# Designing a nanobody against a cyanobacterial LysM protein

The target is a LysM domain-containing protein from Cyanophyceae.

Target sequence: MTAAQASSQTYTVQPGDTLFLIAQKVYGDGNRWREIYEANRGVIGSTPEQIQVGMVLVIPGLGQPNPNPSNTLNVEATFYSREETQGHPPATGVHGVTLQEALNGRGRIQCAVDPNVIPLLKEFTIILWDGRRVPASALDKGTAIIGNRIDIFVDTIQEAINLGRKPVQVIL

Starting nanobody, numbered sequentially rather than by an antibody scheme: EVKLVESGGGLVQPGGSLRLSCAASGSISSFIWMGWYRQTPGKQRDLVADILINGSTYYGDSVKGRFTISRDNTKNTVYLQMNSLKPEDTAVYYCYGYEDRDLGYWGQGTQVTVSS

Modelled complex:
Amino acid sequence: MTAAQASSQTYTVQPGDTLFLIAQKVYGDGNRWREIYEANRGVIGSTPEQIQVGMVLVIPGLGQPNPNPSNTLNVEATFYSREETQGHPPATGVHGVTLQEALNGRGRIQCAVDPNVIPLLKEFTIILWDGRRVPASALDKGTAIIGNRIDIFVDTIQEAINLGRKPVQVIL
Amino acid sequence: EVKLVESGGGLVQPGGSLRLSCAASGSISSFIWMGWYRQTPGKQRDLVADILINGSTYYGDSVKGRFTISRDNTKNTVYLQMNSLKPEDTAVYYCYGYEDRDLGYWGQGTQVTVSS
């Protein structure tokens, strides 16, 4: 059996299935449902809700390492900048670095977190929206950073504005 | 609003010791880190030492091995034990408390002078 043969595994849609539930069954991780949808657009149609009982879906990447282990969180990332020090002591990066510095190999990104979700001082990995993995630390918090949300430290206000809001994954 | 008040500065001979205290007017248990900066005339404030909420410590290269920072949340106080003092350690020492990305507090500073 070749790697190409392993990637051709299939699943027949059962009564009560959603793409999320199928991903839960085949990967052990319901959050991987988009991989199934993207591989089967021709069968499913223009929206994920168009799956029908009896459809035969190709299950991509079966037998490959799970990119979303059980300690992975889906969070919304917002961004705050080194330049945003008004009324606050300088954000010097003494304990953490910016996203750009971390991408250059210079340490762990400083993140503001909800301590009830990610413990303060926890070191973790962010899987960015483009798939890059970067090291991070829960070095900060804020009154607006609640639940499955993190605030990622960046160099400038303009960079923070340009990035806006991004879905990311956090590996604890 | 939390106020930070430093004490324990003064004049000391080279090789001597001082212990600085920073007393807070309220609880410091939620401060992610507290620390000490120092400043000589005409220069920016330099990080001397800090201590994180979990007790982990960081020291500037010039003081590592000679200074020890500690934190007592029950007394709302952070300390800096300064041993083997050198003339280069002469500065105004400032206590700083970091609560979160929006909230930080500076003390007014205490003078340390190391001179024979």
């Amino acid at each position: 059996m070749t790697a190409a043969q392993a990637s051709s595994q299939t699943y027949t849609v059962q009564p009560g299935d959603t793409l999320f539930l199928i991903a839960q069954k085949v990967y052990g991780d319901g959050n991987r449902w988009r991989e199934i949808y993207e591989a089967n657009r021709g069968v499913i149609g223009s929206t994920p809700e168009q799956i029908q009982v009896g459809m035969v879906l190709v299950i991509p990447g079966l037998g490959q390492p799970n990119p979303n282990p059980s300690n992975t969180l889906n969070v919304e990332a917002t961004f705050y900048s080194r330049e945003e020090t008004q009324g606050h002591p300088p954000a010097t990066g003494v304990h953490g670095v910016t996203l750009q510095e971390a991408l250059n190999g210079r340490g762990r990104i400083q993140c503001a977190v909800d301590p009830n979700v990610i413990p303060l001082l926890k070191e973790f990995t962010i899987i960015l929206w483009d798939g890059r993995r970067v090291p991070a630390s829960a070095l900060d918090k804020g009154t607006a950073i609640i639940g499955n949300r993190i605030d990622i430290f960046v160099d400038t206000i303009q960079e923070a504005i340009n990035l806006g809001r991004k879905p990311v994954q956090v590996i604890l | 609003e939390v106020k930070l008040v430093e004490s324990g500065g003064g004049l000391v001979q080279p090789g001597g010791s001082l212990r600085l205290s920073c007393a807070a007017s309220g609880s410091i248990s939620s401060f992610i880190w507290m620390g000490w900066y120092r400043q000589t005339p005409g220069k920016q404030r330099d990080l001397v030492a800090d201590i994180l909420i979990n007790g982990s410590t960081y020291y500037g290269d010039s003081v590592k091995g000679r200074f020890t920072i500690s934190r007592d949340n029950t007394k709302n106080t952070v300390y800096l034990q300064m041993n083997s003092l050198k003339p280069e350690d002469t500065a105004v020492y400032y206590c700083y408390g970091y609560e979160d990305r929006d909230l930080g507090y500076w003390g007014q500073g205490t003078q340390v002078t190391v001179s024979s």

All structures and effects on binding here are a prediction model's best guesses, not measurements.

## CDR1 and CDR3

Round 1. The binder's Trp33, in CDR1, rests against target His95. Is Trp33→Leu worth pursuing?

Prediction: No, it is expected to bind worse. The variant has no reliable modelled pose, so contacts cannot explain the loss. Trp33 stays.

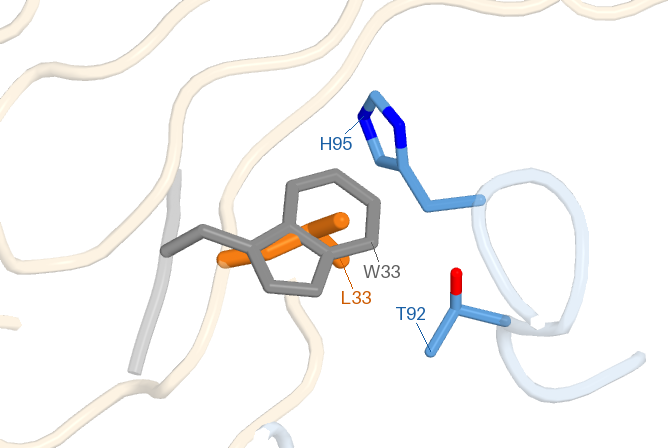
Trp33→Leu near target Thr92 and His95, with the old side chain gray, the new one orange and target residues blue. These views use one predicted model apiece and draw its polar contacts as dashes; a bond that most other predictions lack is treated as absent in the text.

Round 2. In CDR3, Tyr98 lies against target His88 and Asp140, hydrogen bonding to the latter. What's the call on Tyr98→Lys: keep, cut or indifferent?

Prediction: Keep; computed binding improves, making this the running best. Lys98 hydrogen bonds to the backbone of target Pro89, while binder Tyr58, Tyr96 and Trp106 gain contacts. A flexible, positive side chain plausibly suits a spot offering backbone oxygens and a nearby acid.

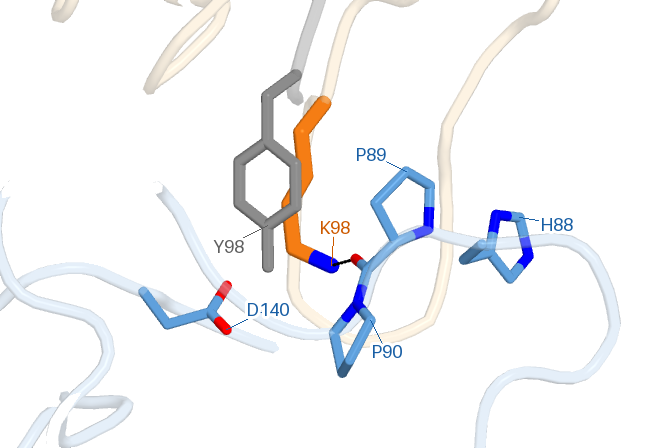
Tyr98→Lys among target His88, Pro89, Pro90 and Asp140.

Round 3. Binder Glu99 hydrogen bonds through its backbone to target Lys141. Glu99→Phe: keep or toss?

Prediction: Either; modelled binding is about the same. Phenylalanine makes the same backbone bond, which probably explains why the side chain matters little. The running best keeps Glu99.

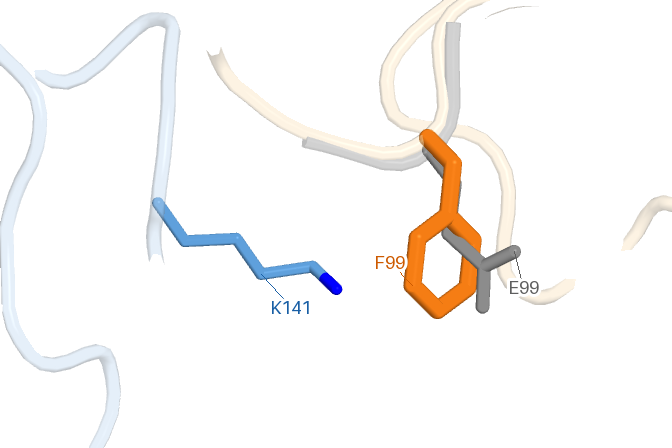
Glu99→Phe beside target Lys141.

## Along the target's Gly87–His95 loop

Round 4. Binder Tyr58 touches target Gly93 and Val94, and the backbone of binder Gly104 hydrogen bonds to target His88. Does Tyr58→Trp/Gly104→Pro bind more tightly or more loosely than the running best?

Prediction: Far more loosely in the model, so the pair is dropped. No dependable pose emerges. Proline restricts the backbone and removes its amide hydrogen, which could disturb CDR3, but this round cannot separate the two mutations.

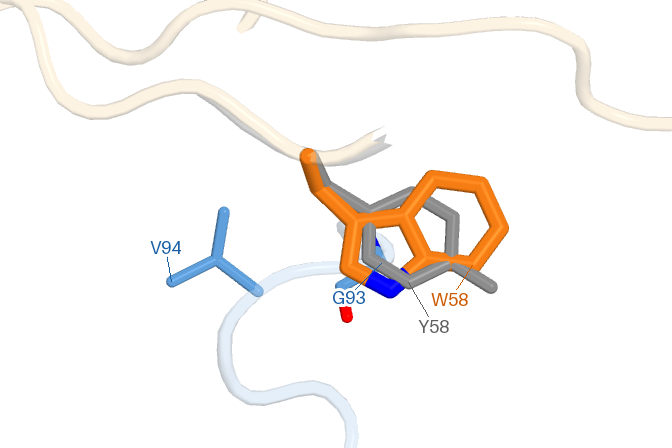
Tyr58→Trp near target Gly93 and Val94, with the variant laid onto the earlier design's pose.

Round 5. Binder Tyr96 sits against target His88 and Pro89 and hydrogen bonds to the histidine. Is Tyr96→Met worth pursuing?

Prediction: Not for binding, which is computed to be essentially unchanged. Methionine only grazes target Pro89, suggesting that the tyrosine's hydrogen bond adds little here. Tyr96 stays.

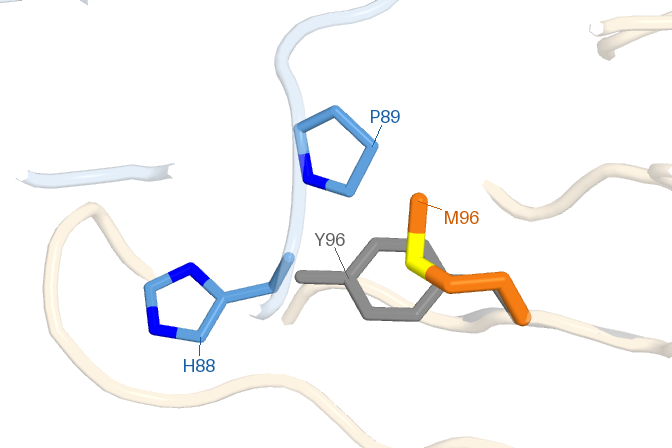
Tyr96→Met beside target His88 and Pro89.

Round 6. Binder Trp33 now lies against target Pro89, Ala91 and Thr92. Binder Tyr58 meets target Gly93 and Val94, and the backbone of binder Asp102 bonds to target His88. Keep, cut or indifferent on Trp33→Ser/Tyr58→Trp/Asp102→Glu?

Prediction: Keep; predicted binding improves, and all three enter the running best. Ser33 just brushes target Ala91, Trp58 rests on target Val94, and Glu102 hydrogen bonds to the backbone of target Thr143. Binder Leu47 also reaches Val94 and binder Lys98 bonds to target Thr92, while contacts with target Gly87 and His88 are lost. Removing bulk at 33 may let the binder settle differently against the loop, though this round alone credits no single mutation.

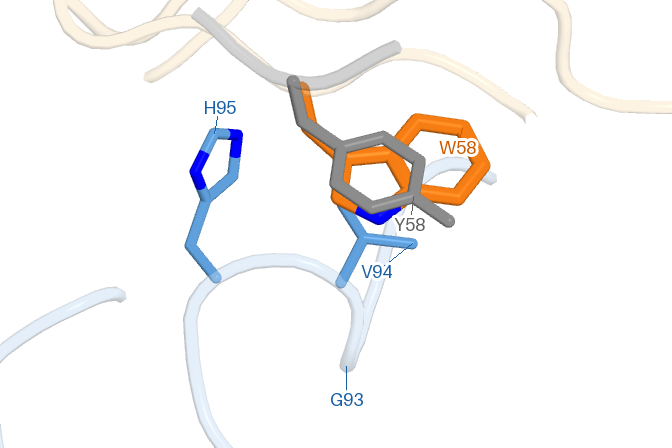
Tyr58→Trp beside target Gly93, Val94 and His95.

Round 7. Leu52, in CDR2, leans on target His95. Leu52→Asn: keep or toss?

Prediction: Toss; modelled binding worsens sharply. There is no trustworthy pose to inspect. Asparagine is close to leucine in size but polar, so a nonpolar surface against the histidine ring may be what counts.

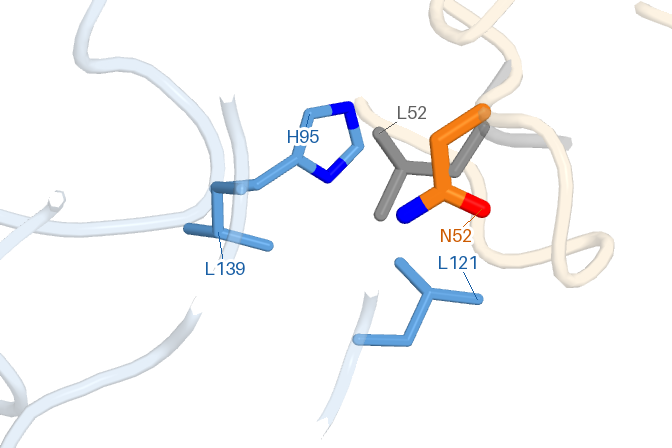
Leu52→Asn near target His95, Leu121 and Leu139, with the variant laid onto the earlier design's pose.

## Between target Thr92 and Asp140

Round 8. Binder Lys98 now runs along target Pro89, hydrogen bonds to Thr92 and forms a salt bridge with Asp140. Would Lys98→Leu hold the target more tightly or more loosely?

Prediction: Much more loosely, by the model's estimate. Leucine touches target Pro89 and Pro90 but can make neither polar interaction. Nonpolar contact apparently cannot replace them, and Lys98 stays.

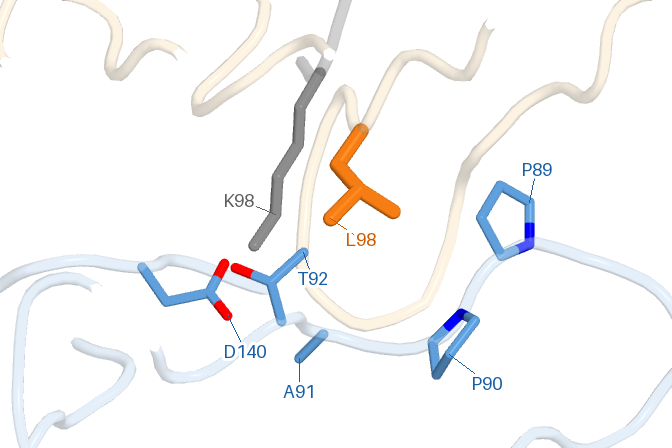
Lys98→Leu among target Pro89, Pro90, Ala91, Thr92 and Asp140.

Round 9. Lys98→Gln puts a neutral, polar side chain in place of that lysine, with its links to target Pro89, Thr92 and Asp140. Is it worth pursuing?

Prediction: No, it is expected to bind far worse. Glutamine merely skims target Pro89 and Pro90. Together with the leucine result, this suggests the site needs lysine's reach and charge, so the running best is unchanged.

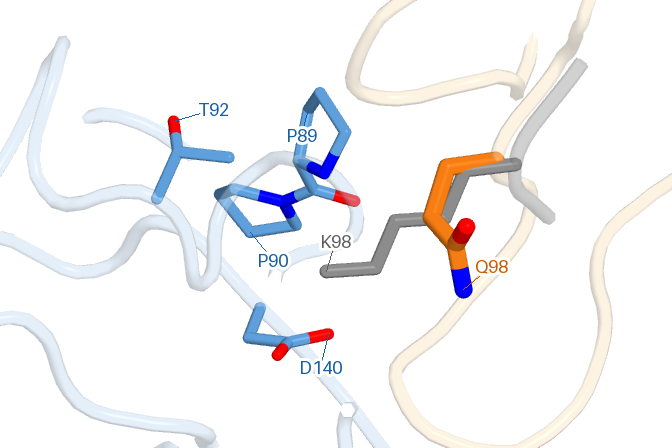
Lys98→Gln among target Pro89, Pro90, Thr92 and Asp140.

## CDR2 and its neighbours

Round 10. Binder Asp50 touches target Ala91 and hydrogen bonds to target His95, which binder Leu52 presses against and binder Thr57 lightly brushes. What's the call on Asp50→Gln/Leu52→Ser/Thr57→Tyr?

Prediction: Cut; computed binding worsens. Gln50 contacts target Val94 and bonds to its backbone, while Ser52 and Tyr57 find no lasting partner. Binder Ile53 and Asn54 pick up target Leu139, but binder Lys98 loses its bonds to target Thr92 and Asp140. Giving up those and the hold on His95 probably outweighs the gains, with no single mutation clearly responsible.

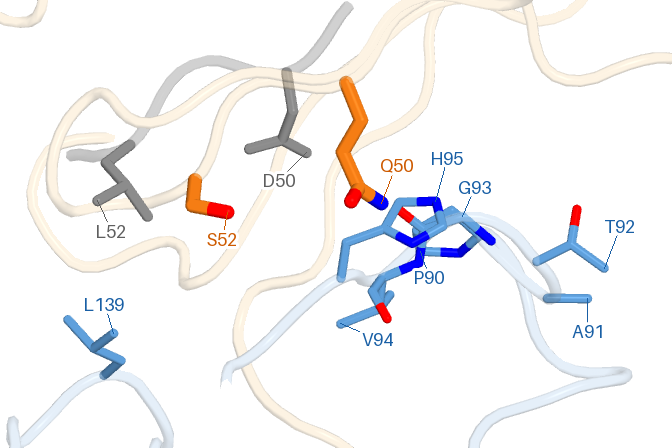
Asp50→Gln/Leu52→Ser beside target Pro90 through His95 and Leu139.

Round 11. Binder Trp58 rests on target Val94. Trp58→Tyr restores the starting residue: keep or toss?

Prediction: Toss; predicted binding falls steeply. Tyrosine makes no stable contact, and the pose shifts. Binder Arg101 gains target Ile145, but binder Leu47 leaves target Val94, and binder Asp50 and Leu52 lose their hold on target His95. This lone reversal shows that Trp58 matters in the current design, perhaps because its larger ring steadies the neighbouring contacts. It also makes Gly104→Pro the likelier problem in round 4.

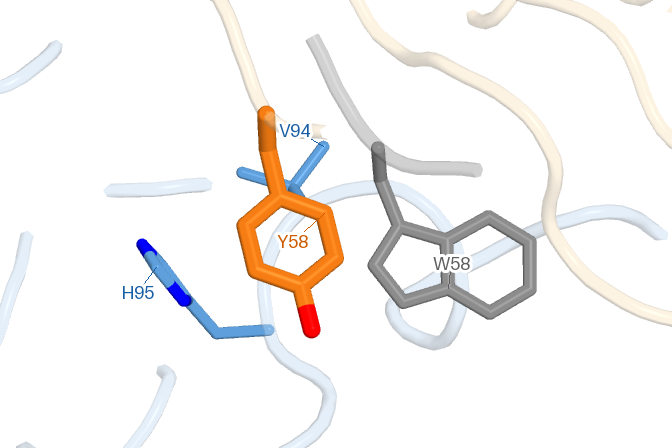
Trp58→Tyr beside target Val94 and His95.

Round 12. Binder Trp58 covers target Val94, and binder Tyr96 now lies against target Pro89 and Pro90. Does Trp58→Asn/Tyr96→Ile bind more tightly or more loosely than the running best?

Prediction: Far more loosely, as modelled, and neither is kept. Asn58 touches target His95, Ile96 has no consistent contact, and binder Lys98 loses its bond to target Thr92. Losing tryptophan could be enough to explain this, although isoleucine may contribute.

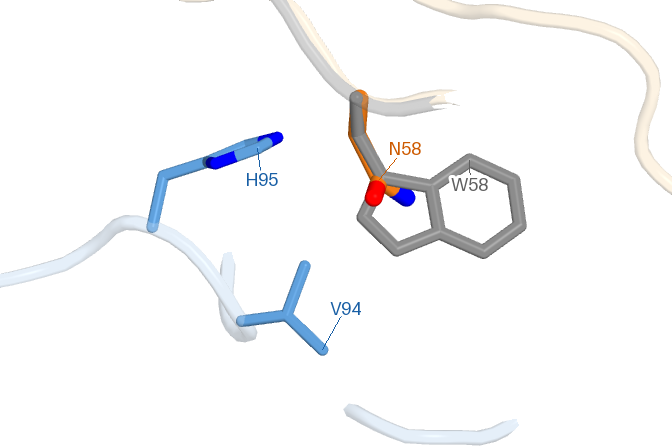
Trp58→Asn near target Val94 and His95, with the old binder laid onto the new pose.

Round 13. Binder Ser33 grazes target Ala91, binder Asp50 contacts target Ala91 and His95, and binder Glu99 now only brushes target Lys141. Is Ser33→Asp/Asp50→Thr/Glu99→Val worth pursuing?

Prediction: No, it is expected to bind worse. Asp33 meets target Thr92, Thr50 keeps a hydrogen bond to His95 but loses Ala91, and Val99 still skims Lys141. These modest changes do not clearly explain the decline, and all three mutations are left behind.

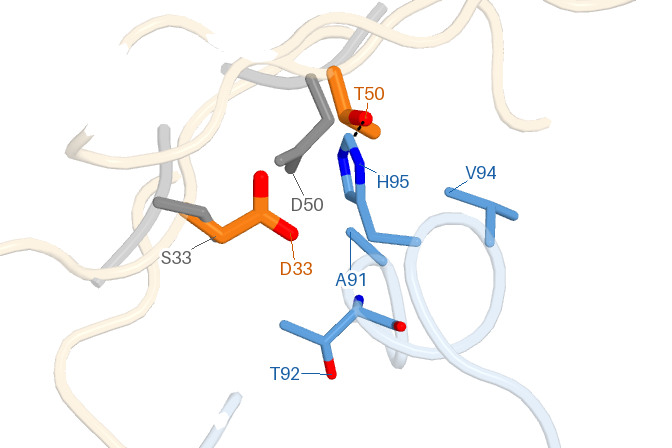
Ser33→Asp/Asp50→Thr near target Ala91, Thr92, Val94 and His95.

Round 14. Binder Ile53 touches target Leu121, binder Trp58 target Val94, and binder Lys98 target Pro89, Thr92 and Asp140. Keep, cut or indifferent on Ile53→Leu/Trp58→Arg/Lys98→Arg?

Prediction: Cut; computed binding is much worse. Leu53 only grazes target Leu120 and Leu121. Arg58 hydrogen bonds to target His95 and the Val94 backbone, but binder Leu47 loses Val94. Arg98 retains just the Asp140 salt bridge. Charge and new hydrogen bonds seem unable to make up for poorer fit, though the blame cannot be divided.

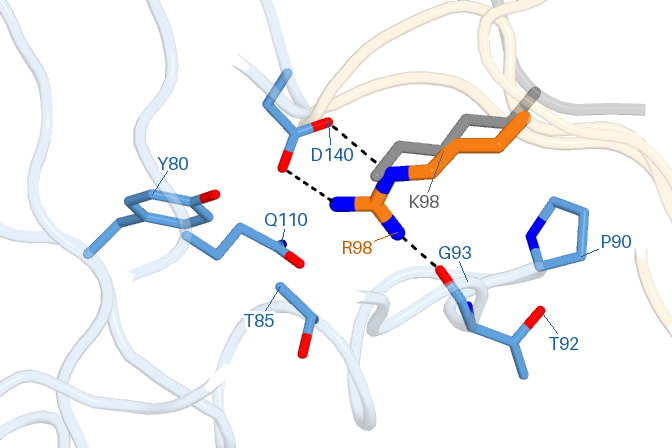
Lys98→Arg with target residues including Tyr80, Pro90, Thr92 and Asp140.

## The CDR3 loop

Round 15. Binder Asp100 touches target Lys141 and Gly142. Binder Arg101 lies against target Tyr80 and Asp140 through Gly142, bonds through its backbone to Asp140 and Lys141, and forms a salt bridge with target Asp151. Asp100→Asn/Arg101→Lys: keep or toss?

Prediction: Keep; modelled binding improves, and both join the running best. Lys101 preserves the backbone bonds and salt bridge while adding close contact with target Ala112, Ile145 and Asp151. Asn100 still touches Lys141. The slimmer lysine may fit this partly nonpolar pocket better, but neither mutation is tested alone.

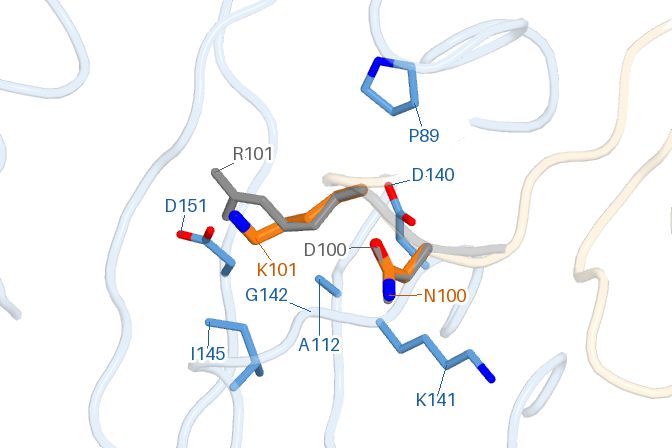
Asp100→Asn/Arg101→Lys with target residues including Ala112, Lys141, Ile145 and Asp151.

Round 16. Binder Leu103 lightly brushes target Pro89, and binder Gly104 now has no regular partner. Would Leu103→Asn/Gly104→Asn bind more tightly or more loosely?

Prediction: Much more loosely in the model, so both are dropped. Asn103 makes no lasting contact, Asn104 meets target His88, and the binder shifts. Its Ile32 and Trp106 gain contacts, but framework Tyr37 loses target Pro90, and framework Leu47 loses target Ala91 and Val94. Both variants that replace Gly104 fare badly, hinting that its small size or flexibility matters, although each carries another mutation.

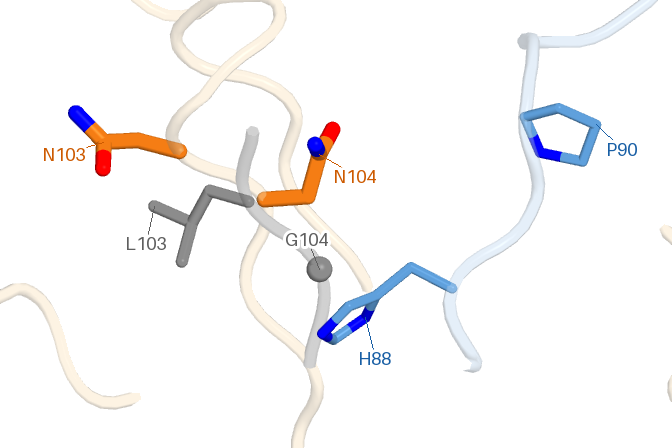
Leu103→Asn/Gly104→Asn near target His88 and Pro90.

## The whole interface

The best design overall combines rounds 2, 6 and 15 as Trp33→Ser/Tyr58→Trp/Tyr98→Lys/Asp100→Asn/Arg101→Lys/Asp102→Glu. It is predicted to bind far better than the starting nanobody, with a confidently modelled interface.

Final sequence: EVKLVESGGGLVQPGGSLRLSCAASGSISSFISMGWYRQTPGKQRDLVADILINGSTWYGDSVKGRFTISRDNTKNTVYLQMNSLKPEDTAVYYCYGKENKELGYWGQGTQVTVSS

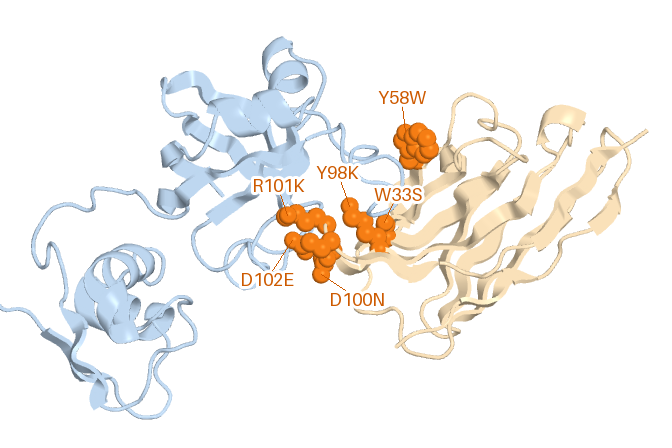
The final complex, with the target pale blue, the binder pale orange and side chains that differ from the start as orange spheres.

The predictions favor a binder with two lysines facing target acids: Lys98 reaching Asp140 and nearby Thr92, and Lys101 reaching Asp151 while its backbone bonds to target Asp140 and Lys141. They also favor close cover of the target's Pro89–His95 stretch. Binder Trp58 and Leu47 give Val94 a broad nonpolar partner, binder Asp50 and Leu52 offer His95 a hydrogen bond and a nonpolar surface, and the binder's aromatic Tyr37, Tyr96 and Trp106 meet Pro90. A small serine at binder position 33 works in this combination, while positions 96 and 99 each tolerate a substitution without gain.

The predictions argue against a neutral residue at binder position 98, a smaller one at 58 or a polar one at 52, and, less certainly, against arginine at 98 or replacing Gly104. New contacts elsewhere do not appear to repay the loss of those at target Thr92, Val94, His95 and Asp140.